The target is a helix-turn-helix protein from Serinibacter salmoneus.

Target sequence: MSVDMDRMTGAELRARRHRLGVQGPWMADRLGVRQDTYRRWESGRDPIPVRVRDEVAAVEDITDQWVETVREWIEDTGQSAPWDPLPHAQPDMVAQPQWWLQVVLRAIED

Starting minibinder sequence: SEEVIREIIEKTEKSIANAERIIAILEEVRRDGGTATEEQVANIGMYALQIKIRLRAIRRLAEEL

Folding the sequences together gives this model.
């Protein structure tokens, strides 16, 4: 029996999307698929292509860069946490209601 | 102190890496016809902001020496 062990499960995809604070339609567009295809992936109805793991990791890498930037910005300026986005934050990601809030929360945790 | 010097070196190395990433993006833009995508512009901005923050930190650390 052949099992593709490299594919994300729908549960993993949904959990990682929620941790990023981005909505399903945004993630579908970022991954280059229609929303109904994406919903089937998250629900476990359809298998998720192997390439999606790396594509999700790329979004996470940009987010991690911003977490580090916020930490350094707070240290540099001595100001309170920047709940409003810093300059040059990606506009489409800033438009996601929770993305920047998750960046800041991660930056200020111990 | 040795710790301050090590921190300066680390921030310098990270800044150099960011400059290399910016250069690589600009090379992609040139190869692909000279028009940057919105994502490329945002990434250049992010890396440049990080360099600026790190250079200001390096200056403050150097003043402690």

All structures and binding effects described here come from computational prediction, and none has been measured.

The first candidate carries Asn18Ser, in the binder's first helix, where the asparagine has no steady contact with the target. The prediction is that it probably binds better, and it becomes the template, the best design so far, on which further substitutions are made. Ser18 makes no steady contact either. Binder Leu49 newly packs against target Thr69, but the contacts do not show how the serine helps.

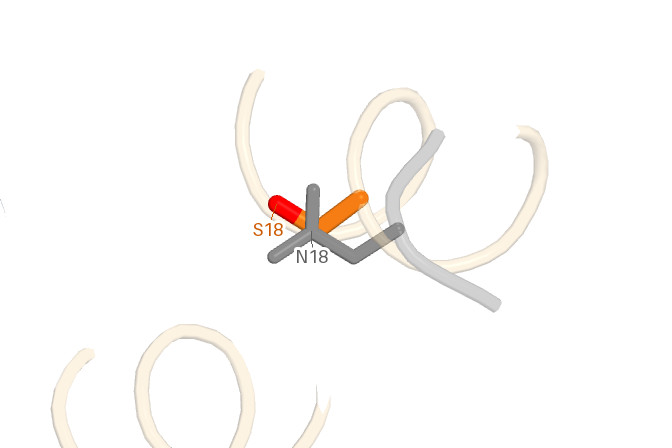
Asn18Ser, with no target residue near enough to draw; in the close-ups, old side chains are gray, new ones orange and target residues blue. Each close-up shows one of several predicted models, with close polar atoms joined by dashes; some don't hold up in repeat predictions, and the text doesn't count them.

Lys14Arg, also in the first helix, replaces a lysine that forms a salt bridge with target Glu68. Carrying it, the modelled complex appears as stable as the template's, so Lys14 stays. The arginine reaches both Glu68 and Glu72. An extra salt bridge need not add affinity, perhaps because pairing charges costs them some hydration.

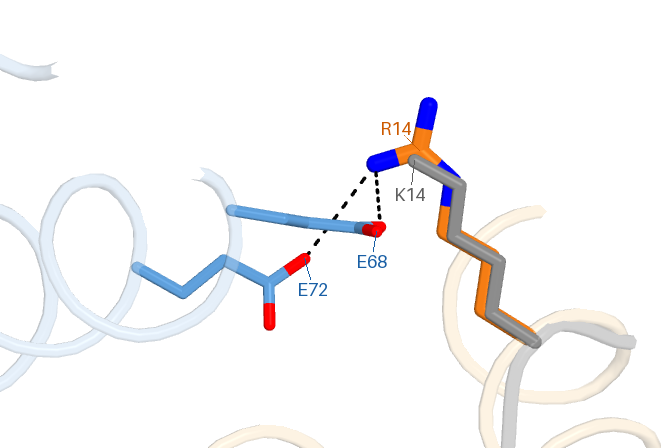
Lys14Arg with target Glu68 and Glu72.

Arg54Ser/Arg56Tyr/Arg60His alters the binder's second helix. Arg54 forms salt bridges with target Glu68 and Glu72, while Arg56 and Arg60 lie against target Asp76 and pair with its charge. Of the two designs, the better predicted binder is the template, by far. The candidate has no reliable pose from which to read contacts. Removing so much positive charge opposite an acidic surface is the likely cause, though each arginine's share is unknown.

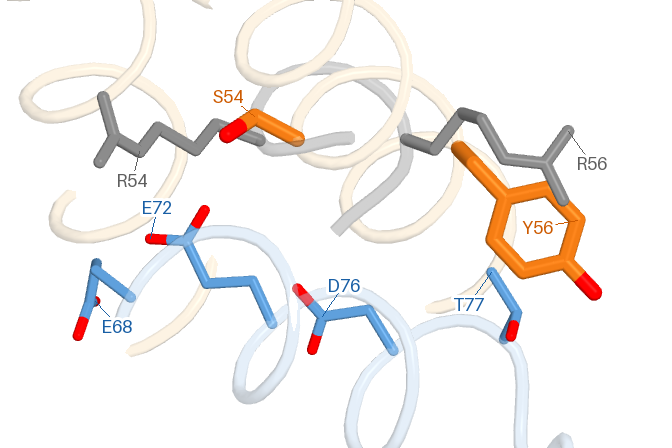
Arg56Tyr and Arg54Ser with target Glu68, Glu72, Asp76 and Thr77.

Lys14Arg/Glu39Gln/Leu49Arg changes the lysine paired with target Glu68, a second-helix glutamate paired with target Arg30, and the leucine resting on target Trp66 and Thr69. The model indicates greatly impaired binding. Arg14 again bridges to Glu68 and Glu72, and Gln39 hydrogen-bonds to Arg30. Arg49 keeps Thr69 and hydrogen-bonds to the backbone of target Pro87, but leaves Trp66. Since Lys14Arg alone is neutral, suspicion falls on the lost tryptophan packing or the lost salt bridge at 39.

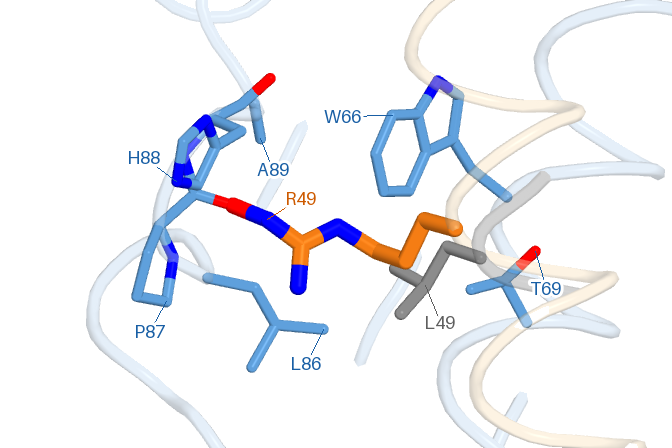
Leu49Arg with target Trp66, Thr69 and the loop from Leu86 to Ala89.

Asn43Asp/Tyr47Phe/Leu49Met falls along the second helix, where Asn43 hydrogen-bonds to target Gln90, Tyr47 packs on target Gln65, and Leu49 touches Trp66 and Thr69. This is probably a better binder, by prediction, and becomes the template. Asp43 keeps the hydrogen bond and adds packing on target Ile62, Phe47 stays on Gln65, and Met49 contacts Trp66 and target His88. Binder Arg21 gains a salt bridge with target Asp61, while Arg56 and Arg60 lose their packing on Asp76. A better fit around Ile62 and Asp61 may explain the gain, but no single substitution can be credited.

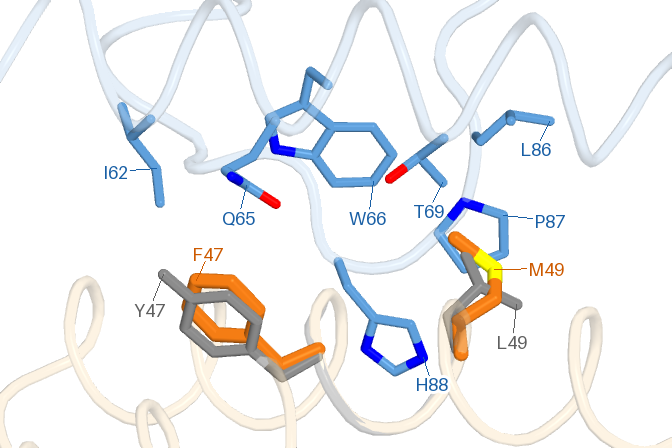
Leu49Met and Tyr47Phe with target residues including Ile62, Gln65, Trp66 and His88.

In Glu39Val/Arg54Glu/Arg56Thr, the original Glu39 now lies on target Gln90, near the like charge of target Asp92, and the arginines pair with Glu68, Glu72 and Asp76. With these substitutions, the computed complex looks far less stable than the template's. No dependable pose emerges. Glu54 would face acidic residues and Thr56 cannot form a salt bridge, so poor charge matching is a plausible reason.

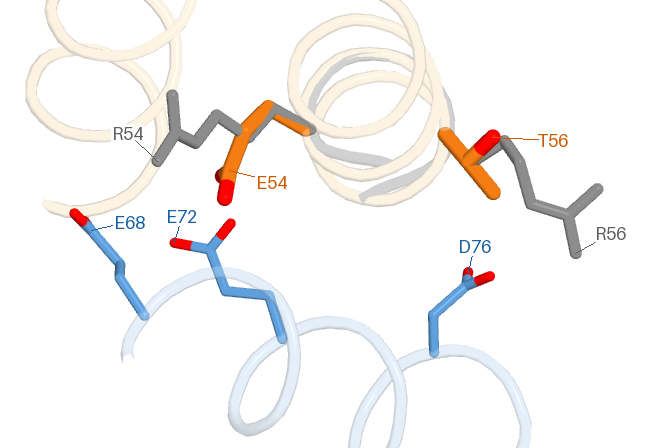
Arg54Glu and Arg56Thr, laid onto the template's pose, with target Glu68, Glu72 and Asp76.

Ala57Lys lengthens a second-helix residue that has no steady target contact. Between template and candidate, neither is predicted to bind better, and the template is kept. Lys57 forms a salt bridge with target Glu75, and binder Lys11 gains one with Glu72. As at position 14, additional ion pairs bring no evident benefit.

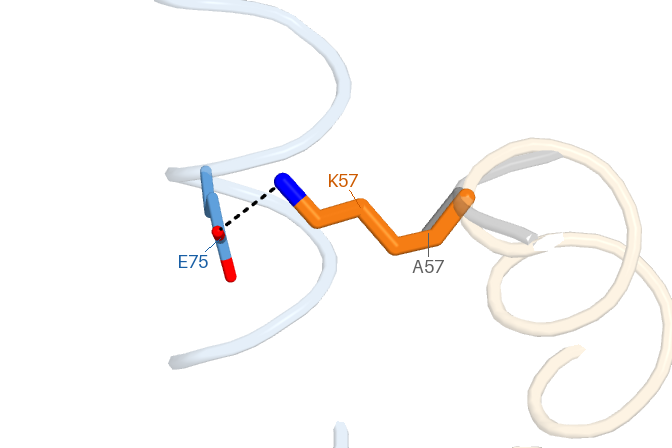
Ala57Lys with target Glu75.

Glu39Leu/Asp43Ser/Ile53Ala replaces the glutamate on Gln90, the aspartate touching Ile62 and Gln90, and an isoleucine packed against target Glu72, Trp73 and Asp76. The modelled result is severely impaired binding. Leu39 packs on Ile62 and Gln90, but Ser43 only grazes them and Ala53 retains just Asp76. Binder Met49 also shifts from Trp66 to target Leu86 and Pro87. Losing contact with both tryptophans may account for much of the drop.

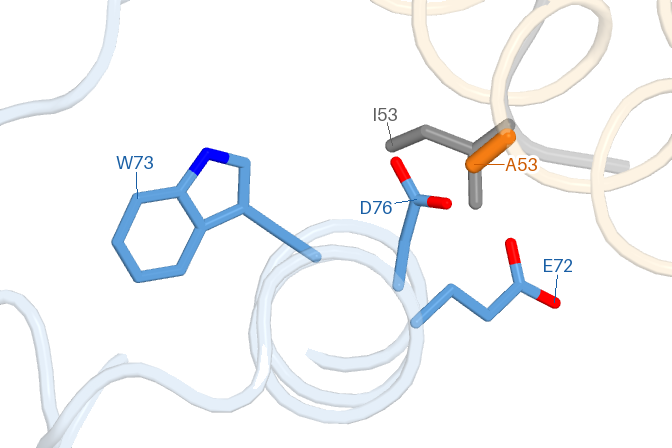
Ile53Ala with target Glu72, Trp73 and Asp76.

Ala42Asp changes a small second-helix residue that rests on Gln90 in a target loop. The prediction marks it as probably a worse binder. Asp42 touches both His88 and Gln90 but gains no salt bridge or hydrogen bond. Pressing a carboxylate against the loop presumably costs hydration that packing does not repay.

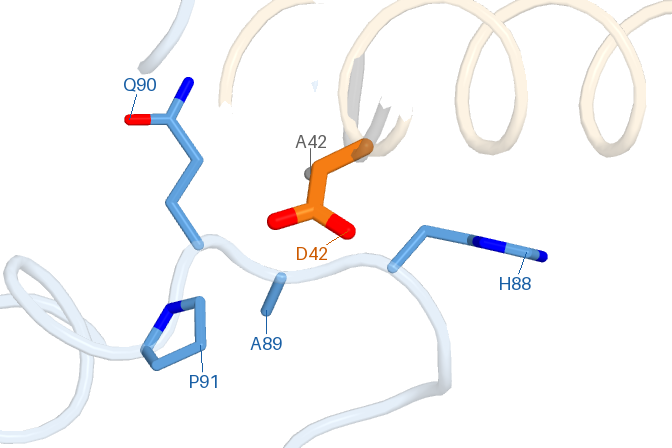
Ala42Asp with target His88, Ala89, Gln90 and Pro91.

Ile53Val trims one carbon from the side chain lying on target Glu72, Trp73 and Asp76. Carrying it, the modelled complex appears much less stable than the template's. Val53 keeps Glu72 and Asp76 but no longer reaches Trp73, while Met49 picks up Leu86. Alanine loses the same contact, and this lone substitution suggests that reaching the tryptophan ring matters greatly.

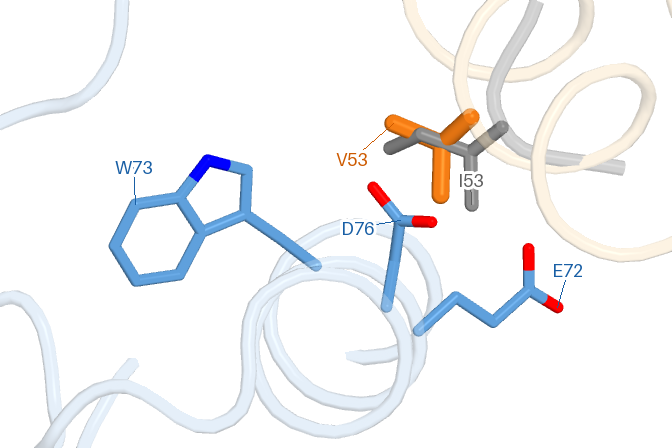
Ile53Val with target Glu72, Trp73 and Asp76.

Lys14Asp/Asp43Gln/Gln50Leu alters the partner of Glu68, the residue on Ile62 and Gln90, and a glutamine in the middle of the second helix. That glutamine hydrogen-bonds to target Thr69 and to both the backbone and side chain of Gln65. Of the two designs, the template is expected to bind far better. The candidate cannot be placed with confidence. Leucine's side chain cannot make those hydrogen bonds and Asp14 would repel Glu68, so either could contribute.

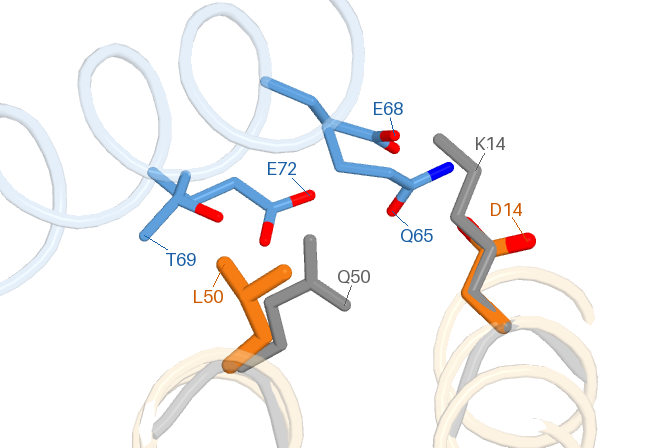
Gln50Leu and Lys14Asp, laid onto the template's pose, with target Gln65, Glu68, Thr69 and Glu72.

Glu39Asn/Asp43Ala/Arg56Lys again changes both residues beside Gln90, along with an arginine paired with Asp76. The model points to impaired binding. Asn39 still packs on Gln90 and Lys56 preserves the salt bridge, but Ala43 scarcely reaches Ile62 or Gln90, and Met49 loses His88. As with serine, a very short residue at 43 may leave this patch underfilled.

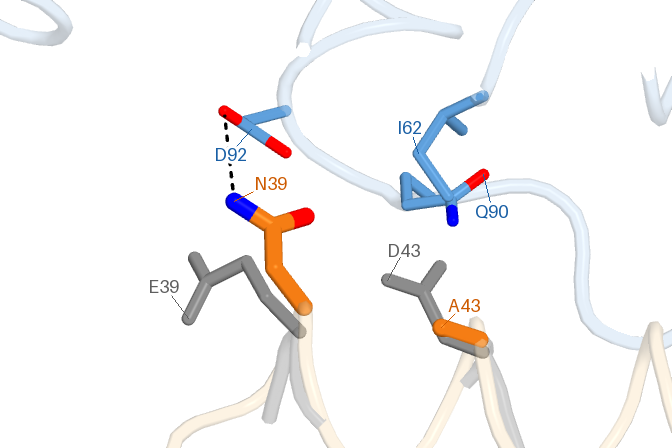
Glu39Asn and Asp43Ala with target Ile62, Gln90 and Asp92.

Glu39Arg/Asp43Asn/Ala57Lys reverses the charge near target Asp92, restores the original asparagine beside Ile62 and Gln90, and revisits the alanine that has no steady contact. It is predicted to be probably a better binder and becomes the template. Arg39 packs on Gln90 and Arg30, despite sharing the latter's charge, and Asn43 keeps the Ile62 contact without the Gln90 hydrogen bond. Lys57 and Lys11 again pair with Glu75 and Glu72. Ala57Lys alone is neutral, so the gain may come from shedding negative charge at 39 and 43 against an acidic target, or from the combination.

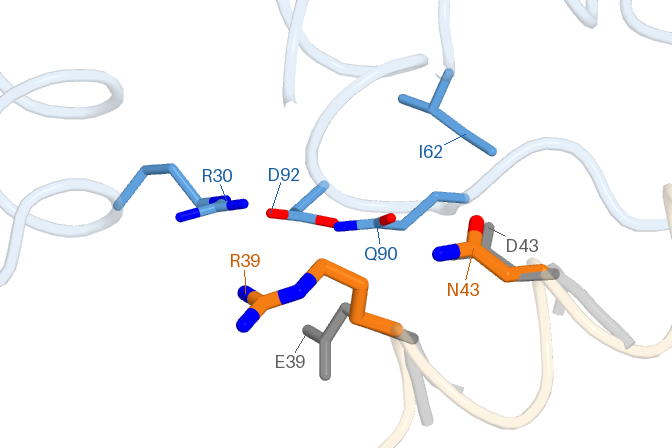
Glu39Arg and Asp43Asn with target Arg30, Ile62, Gln90 and Asp92.

Met46Phe replaces a second-helix methionine nestled against target Ile62, Gln65 and Trp66. With phenylalanine there, the computed complex seems far less stable than the template's. Phe46 touches Gln65, Trp66 and Thr69, but binder residues 43, 46 and 47 all lose Ile62, and Arg21 parts from Asp61. New bonds from Arg39 to Asp92 and Asn43 to Gln90 do not compensate. The rigid ring probably displaces the helix where flexible methionine fits.

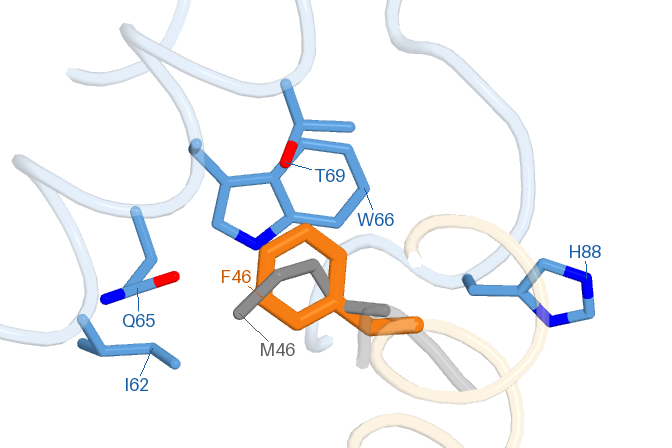
Met46Phe with target Ile62, Gln65, Trp66, Thr69 and His88.

Asn43Tyr/Gly45Gln/Arg60His changes the asparagine on Ile62, a glycine that just brushes target His88, and an arginine paired with Asp76. Here the better predicted binder is the template, by a wide margin. Tyr43 packs on Ile62 and Gln90, and Gln45 on His88, but His60 has no steady contact and Arg39 leaves Gln90. Crowding at the loop, the missing salt bridge, or both could be responsible.

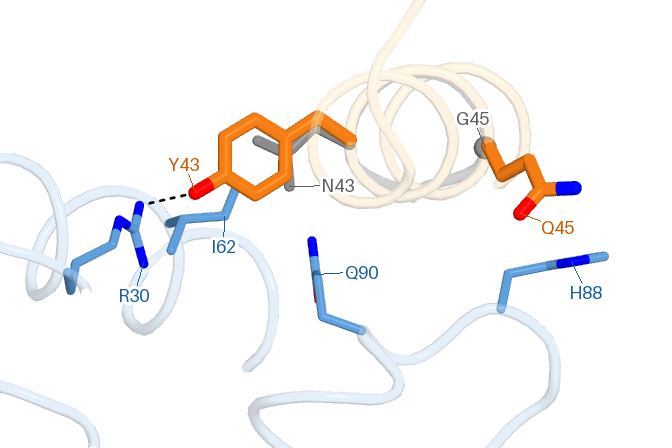
Asn43Tyr and Gly45Gln with target Arg30, Ile62, His88 and Gln90.

Met49Leu returns the residue packed on target Trp66 to its starting identity. The model shows essentially unaltered binding, so Met49 stays. Leu49 touches Trp66 and Thr69, while Met46 loses Ile62. Either hydrophobic side chain seems to serve, which hints that the earlier gain with Leu49Met owed more to its companion substitutions.

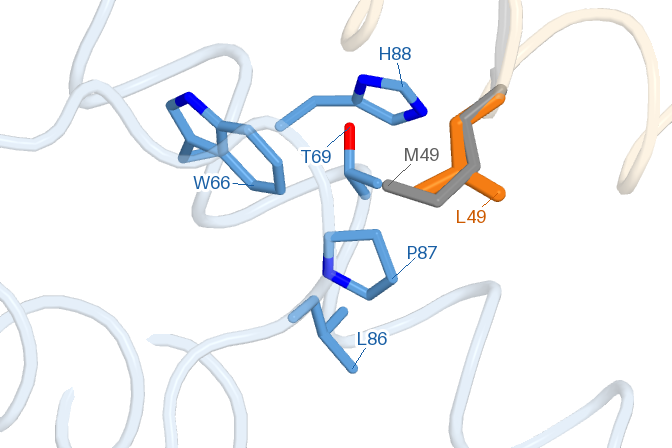
Met49Leu with target Trp66, Thr69, Leu86, Pro87 and His88.

The best design overall is the Glu39Arg/Asp43Asn/Ala57Lys candidate, which differs from the start by Asn18Ser/Glu39Arg/Tyr47Phe/Leu49Met/Ala57Lys. It is predicted to bind far better than the starting minibinder, with a confidently modelled interface.

Final sequence: SEEVIREIIEKTEKSIASAERIIAILEEVRRDGGTATERQVANIGMFAMQIKIRLRKIRRLAEEL

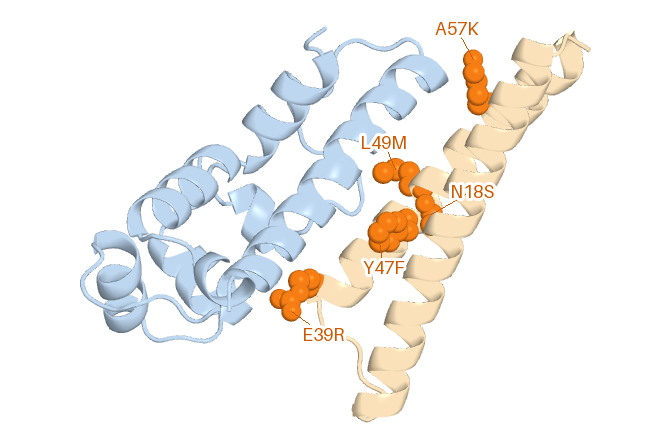
The final complex, with the target pale blue, the binder pale orange and side chains that differ from the start as orange spheres.

For this target, the predictions favor a binder helix that fits closely against Ile62, Gln65, Trp66 and Trp73. The clearest preferences are isoleucine over valine at binder position 53, to reach Trp73, and flexible methionine over phenylalanine at 46. Position 49 suits methionine or leucine against Trp66. The best design also has Phe47 on Ile62 and Gln65, and Gln50 hydrogen-bonded to Gln65 and Thr69, though neither is tested alone. Beside the target's Gln90 loop, the predictions prefer alanine to aspartate at 42, while the improved designs have asparagine or aspartate at 43 and the best has arginine at 39.

Around this core, the predictions favor keeping the positive charges at binder positions 14, 54, 56 and 60, which face target Glu68, Glu72 and Asp76. Every candidate that removes one does far worse, although always alongside other substitutions, whereas extra salt bridges alone bring no predicted gain. The changes to avoid are shortening 53, placing a rigid ring at 46, pushing an acid against the loop at 42, and probably stripping positive charge from the face that meets the target's acidic helix.